The target is NapD, a periplasmic nitrate reductase chaperone from Flavobacteriaceae: MPIISYLAHPQDGKKESLINEISQLSNCEVIPAENKDLLIVVTDTNNKEEDEQLKEKIEALDSLKLLAMVSGFDTPKNN

The starting design is a 72-residue helical minibinder: SMAARIFIELAREYGRVFGLSPERVRRVRRLLDRFVEEYPEYKLVVERLKSIEDPREVQREVARIVVRYEDQ

This is the structural model for those sequences.
């Protein structure tokens, strides 16, 4: 069960839009950094395939400039 | 600063091993303890990180550490 953290850097002026877009996604939590133009994003999915699909959805958001992985673990589950 | 850079890397490694292997977690905890011996001002933040049992909260705290210390 992968649990991964990221720093999400919004496009100029799009911090609030990015918060809203990520908050609508399942299996992720957004934590805005105070007084900084970036967000902490934590994903918690059932398997590696769902984790990869969620990451791709986040990376495709128009309000996102850059998604940088901070840390996390990904171990085989259900086998 | 050198201390902040070291702490960020230790915190990231802690997040990578947490939930995988008790042996790897113990090794990183020993590295964190040695880091505090050299930089005692980090004692409280290291103790906070080490006290977390929930894997999701570990990932939240590791990310907060990176945000807090990358400008230092």
């Amino acid at each position: 069960m992968p649990i991964i953290s990221y720093l999400a850097h919004p496009q100029d002026g799009k911090k609030e839009s990015l918060i809203n877009e990520i908050s609508q996604l399942s299996n992720c939590e957004v934590i805005p950094a105070e007084n900084k133009d970036l967000l902490i994003v934590v994903t918690d999915t059932n398997n590696k395939e769902e984790d990869e699909q969620l990451k791709e959805k986040i990376e495709a958001l128009d309000s996102l400039k850059l998604l940088a992985m901070v840390s996390g673990f990904d171990t085989p589950k259900n086998n | 600063s050198m201390a902040a850079r070291i702490f960020i890397e230790l915190a990231r490694e802690y997040g990578r091993v947490f939930g995988l292997s008790p042996e790897r977690v113990r090794r990183v905890r020993r590295l964190l303890d040695r880091f505090v011996e050299e930089y005692p001002e980090y004692k409280l933040v290291v103790e906070r990180l080490k006290s977390i049992e929930d894997p999701r909260e570990v990932q939240r705290e590791v990310a907060r550490i990176v945000v807090r210390y990358e400008d230092q």

The site lies mostly on NapD's strands, where nonpolar I3, L7, I31, I40, V70 and F73 accompany charged E29 and D44, and a loop adds K36 and L38. The binder's helix 1 hydrogen-bonds to target V70 and S71, while helix 4 covers nonpolar surface and pairs with the acidic residues.

All structures and binding changes here are computational predictions, not observations. Each mutant is made from the best design so far, called the baseline. Residues belong to the binder unless marked as the target's.

## Mutant 1

Changing R to K at position 16 and D to V at position 71 gives a weaker predicted binder. K16 keeps the backbone hydrogen bond to target S71, but valine cannot replace D71's salt bridge to target K36. That lost charge pair is the likelier cause.

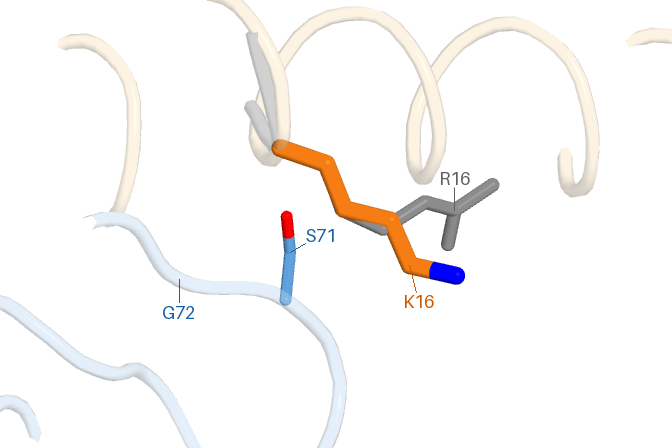
R to K at position 16 beside target S71 and G72, with the old side chain gray, the new one orange and target residues blue. Dashes in these pictures mark polar contacts in a single prediction; only those that persist from model to model count as bonds in the text.

## Mutant 2

For R to M at position 16 and K to L at position 50, computed binding is tighter. Methionine keeps the backbone hydrogen bond and settles its flexible, nonpolar side chain against target M69, S71 and G72. Position 50 makes no lasting contact, so M16 is the more plausible contributor, though it is not tested alone. Both mutations enter the baseline.

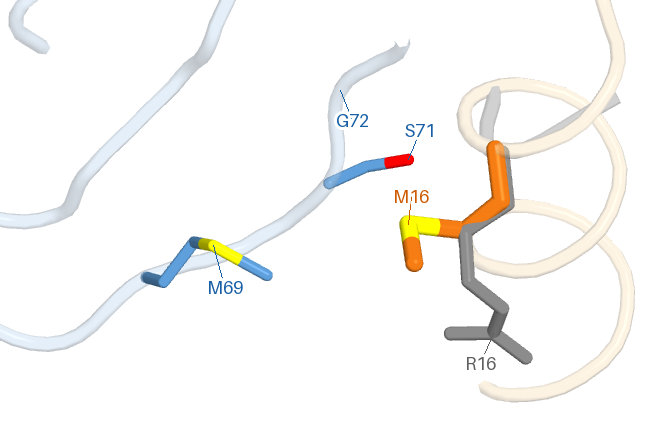
R to M at position 16 beside target M69, S71 and G72.

## Mutant 3

With R to K at position 12 and G to A at position 15, predicted affinity drops sharply. R12 lies against target V70 and hydrogen-bonds to its backbone and to target S71; the shorter lysine only grazes them. Position 15 stays marginal, but M16 loses its packing, suggesting that helix 1 has shifted.

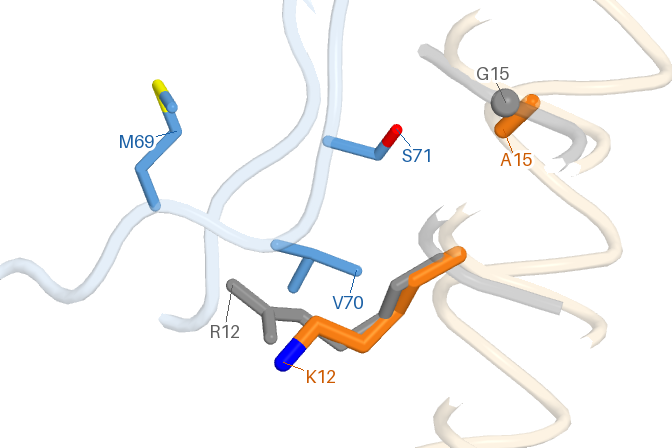
R to K at position 12 and G to A at position 15 beside target M69, V70 and S71.

## Mutant 4

The mutant with E to Q at position 41, L to R at position 44 and Q to N at position 59 is predicted to fall far below the baseline. It has no reliable bound structure, so explanations are tentative. Asparagine may be too short for Q59's hydrogen bonds to target S5 and the G72 backbone, or R44 may disturb the binder's fold.

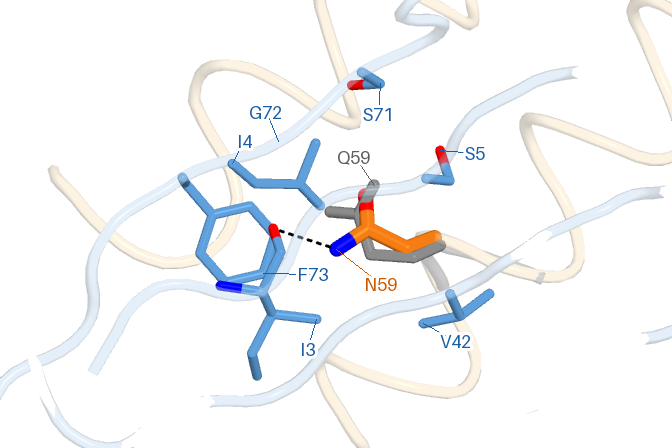
Q to N at position 59 near target I3, S5 and G72.

## Mutant 5

For L to A at position 20, Y to H at position 39 and R to E at position 68, the predicted binding outlook improves. Shortening loop residue 20 removes its contact with target F73, and the other two positions hold no steady contact before or after. The contacts do not explain the gain. All three mutations carry forward.

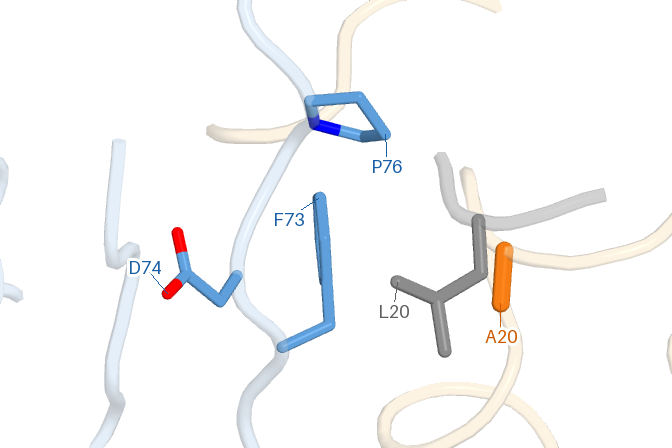
L to A at position 20 near target F73, D74 and P76.

## Mutant 6

Together, M to E at position 16, R to E at position 64 and V to L at position 67 appear to impair modelled binding severely. E16 loses methionine's packing and backbone hydrogen bond, perhaps because a carboxylate is costly to bury. L67 trades target L7 for A33, while E64 meets target I40 and R60 stops packing against target E29. Any of these could contribute.

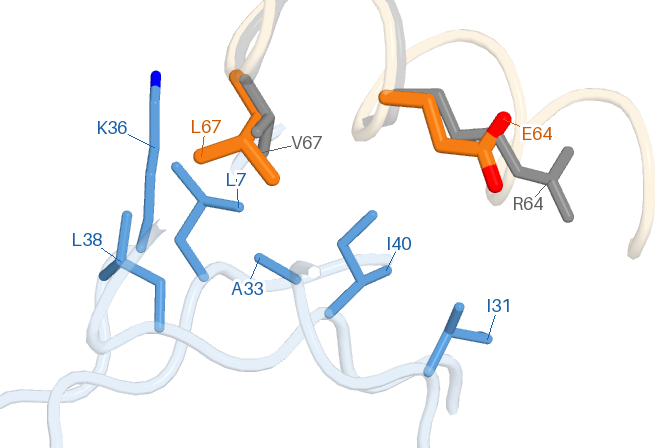
V to L at position 67 and R to E at position 64 near target L7, A33, L38 and I40.

## Mutant 7

Changing V to A at position 45 and Q to L at position 59 gives a much weaker predicted binder. Leucine touches target I3, S71, G72 and F73, but lacks the amide that bonds to the target G72 backbone. M16 also loses target M69, and V66 loses target V70. Position 45 is outside the interface but could affect the fold.

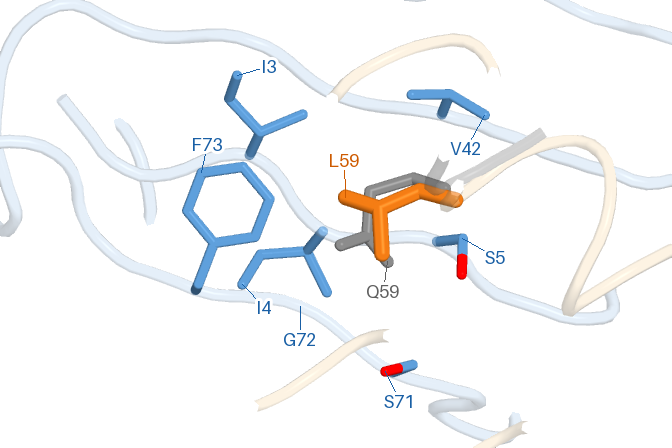
Q to L at position 59 near target I3, S71, G72 and F73.

## Mutant 8

For Q to L at position 59 and R to E at position 64, computed binding is far weaker. L59 again loses the bond to target G72, although its backbone gains one to target S5. E64 reaches target I40, while R60 and V66 lose packing against target E29 and V70, respectively. The new contacts apparently cannot repay these losses.

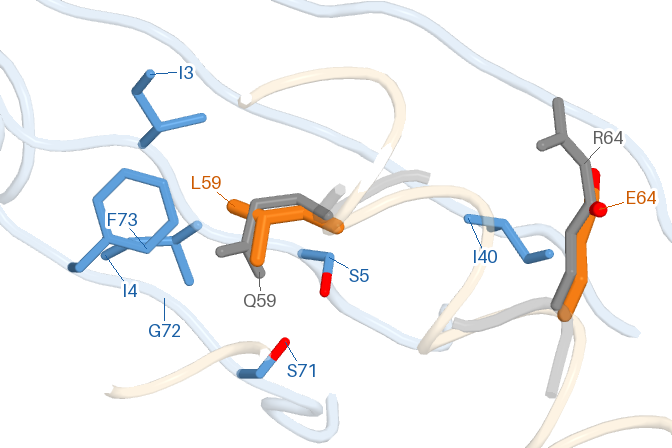
Q to L at position 59 and R to E at position 64 near target S5, I40 and G72.

## Mutant 9

With I to E at position 6 and Q to L at position 59, predicted affinity stays about level. The hydrogen bond to target G72 disappears, as do those from the R12 and M16 backbones to target S71. E6 makes no stable contact, so any compensation is presumably indirect. The baseline stands.

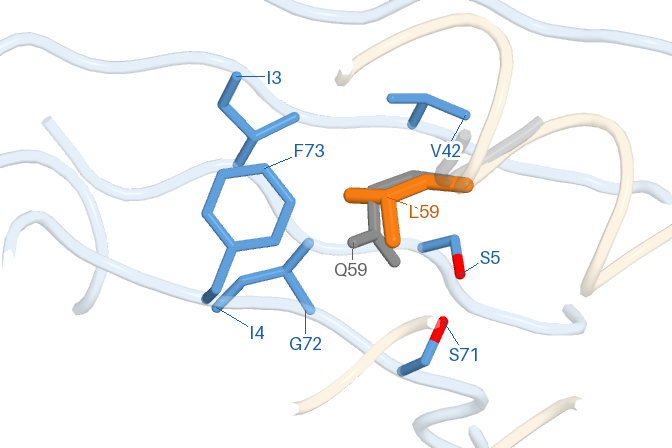
Q to L at position 59 near target I3, I4, S71 and G72.

## Mutant 10

The mutant with E to M at position 9, Q to L at position 59 and R to E at position 64 is predicted to underperform the baseline. Its contacts change as in mutant 8, including the lost bond to target G72. Position 9 does not engage NapD, leaving the milder decline unexplained.

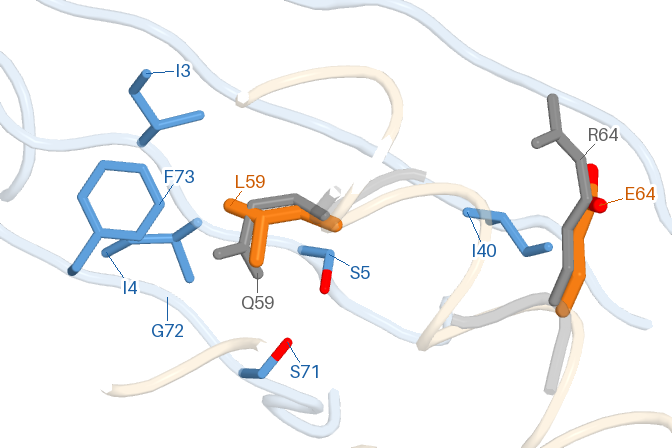
Q to L at position 59 and R to E at position 64 near target I3, I40 and G72.

## Mutant 11

For R to M at position 56, A to F at position 63 and V to E at position 67, the predicted binding outlook is much worse. No dependable complex emerges, but chemistry suggests why. Methionine cannot form R56's salt bridge to target D44, phenylalanine may crowd target I40, and glutamate puts charge where valine nestles among target L7, L38 and I40.

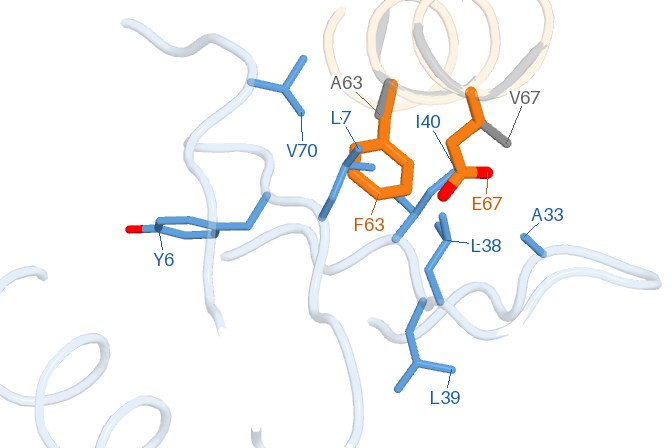
V to E at position 67 and A to F at position 63, laid onto the baseline's pose near target L7, L38, I40 and V70.

## Mutant 12

Together, I to E at position 6 and F to L at position 7 appear to improve modelled binding. Neither helix 1 position holds a target contact before or after, and M16 loses its contact with target M69. The benefit may arise within the binder, since the interface does not account for it. Both mutations join the baseline.

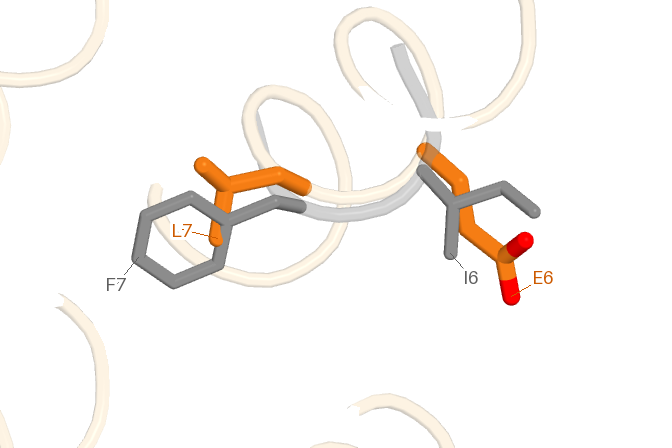
I to E at position 6 and F to L at position 7, with no target residue close enough to draw.

## Mutant 13

Changing M to T at position 16 and A to W at position 63 gives a far weaker predicted binder. Its placement on NapD is uncertain. A63 fits against target I40 and V70, where tryptophan probably lacks room, and short, branched threonine may not reproduce methionine's packing against target S71 and G72.

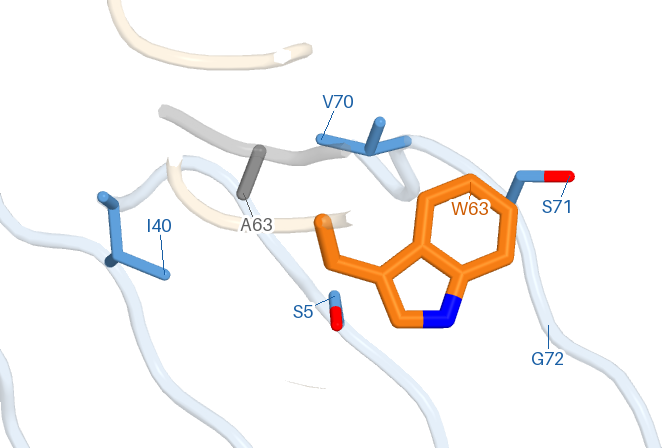
A to W at position 63 near target S5, I40 and V70.

## Mutant 14

For M to N at position 16 and R to Y at position 64, computed binding is essentially unaltered. N16 hydrogen-bonds to the target G72 backbone, and Y64 rests on target I31 and I40, which arginine only brushes. However, F18 and P55 lose target F73, and R12 loses its bond to target S71. Gains and losses seem to cancel, and the baseline stays.

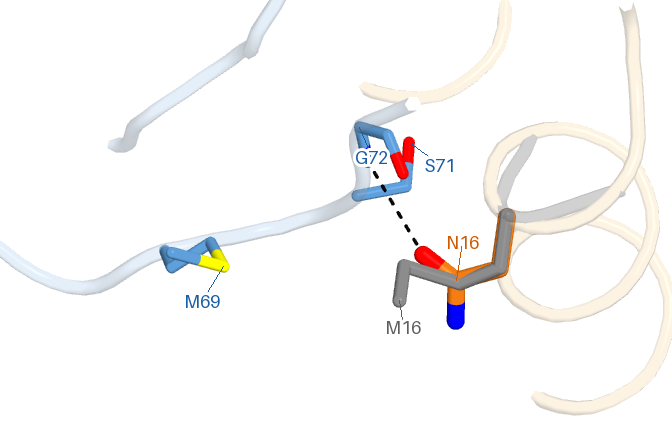
M to N at position 16 beside target M69, S71 and G72.

## Mutant 15

With G to Y at position 15 and R to N at position 56, predicted affinity falls steeply. No trustworthy binding arrangement is found. G15 skims target S71, G72 and F73, possibly leaving no space for a ring, and neutral asparagine cannot keep the salt bridge to target D44.

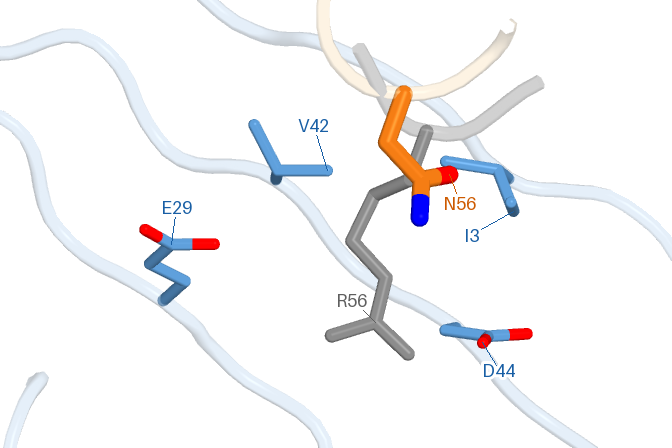
R to N at position 56 near target I3, E29, V42 and D44.

## Mutant 16

The mutant with V to A at position 36 and Q to L at position 59 is predicted to trail the baseline. Position 36 is outside the interface. Leucine packs more widely but gives up glutamine's hydrogen bonds to target S5 and G72, while R12 and M16 lose theirs to target S71. This spot again seems to prefer a polar partner.

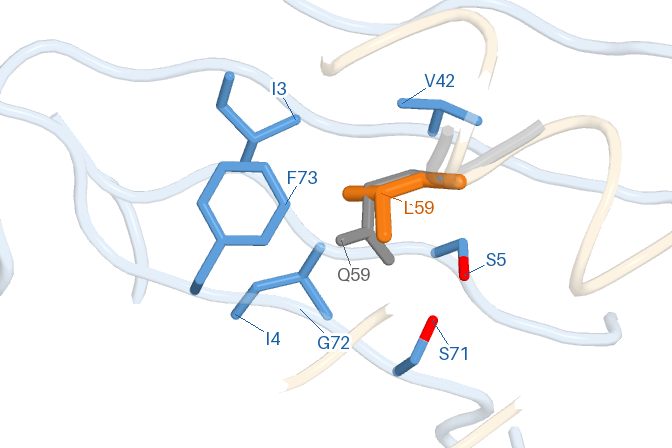
Q to L at position 59 near target S5, S71, G72 and F73.

## Mutant 17

For K to R at position 43, D to S at position 54 and R to E at position 64, the predicted binding outlook is neutral. Of the three, only E64 touches NapD, at target I40, and F18 loses target F73. This suggests that E64 is not the main problem in mutants 6, 8 and 10. None of these mutations is kept.

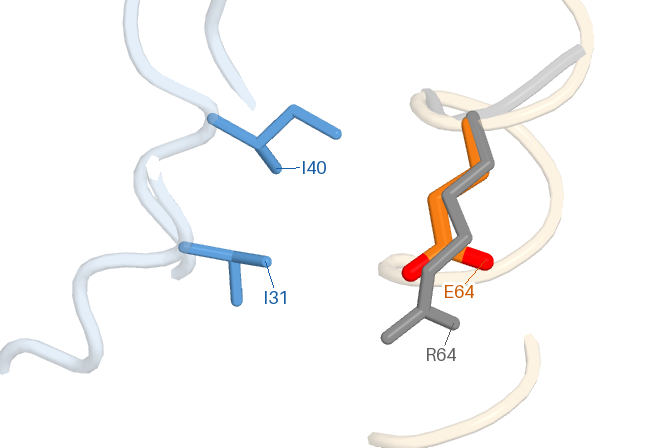
R to E at position 64 beside target I31 and I40.

## The resulting design

Mutant 12 is the best overall, predicted to bind far better than the start: SMAARELIELAREYGMVFGASPERVRRVRRLLDRFVEEHPEYKLVVERLLSIEDPREVQREVARIVVEYEDQ

It carries E6, L7, M16, A20, H39, L50 and E68, of which only M16 steadily touches NapD.

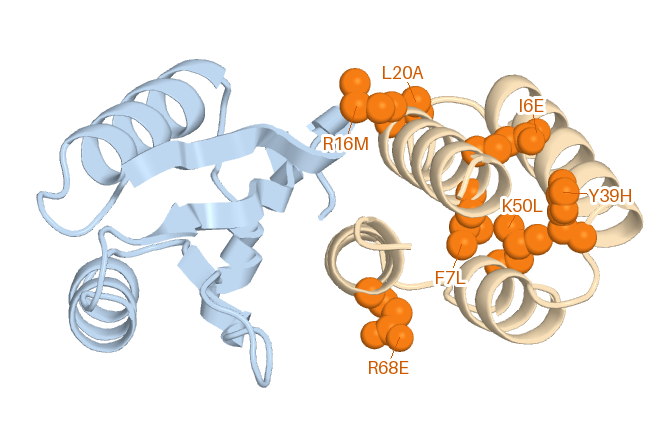
The final complex, with NapD pale blue, the binder pale orange and side chains that differ from the start as orange spheres.

## What NapD wants from a binder

The predictions favor hydrogen bonds to the target's backbone from V70 to G72, supplied by arginine at position 12 and glutamine at 59. Methionine at 16 adds packing there, and asparagine may be tolerated. They also favor compact nonpolar A63, V66 and V67 over target L7, L38, I40 and V70, with F18 and P55 against target F73. Complementary charges complete the interface: R56 with target D44, R60 with target E29 and D71 with target K36. Position 64 seems permissive, and positions outside the interface are worth varying.

Because the mutations come in groups, individual liabilities remain inferences. The predictions argue against bulk at 15 or 63, negative charge at 16 or 67, breaking salt bridges, shortening R12 or Q59, and trading Q59's hydrogen bonds for extra nonpolar contact.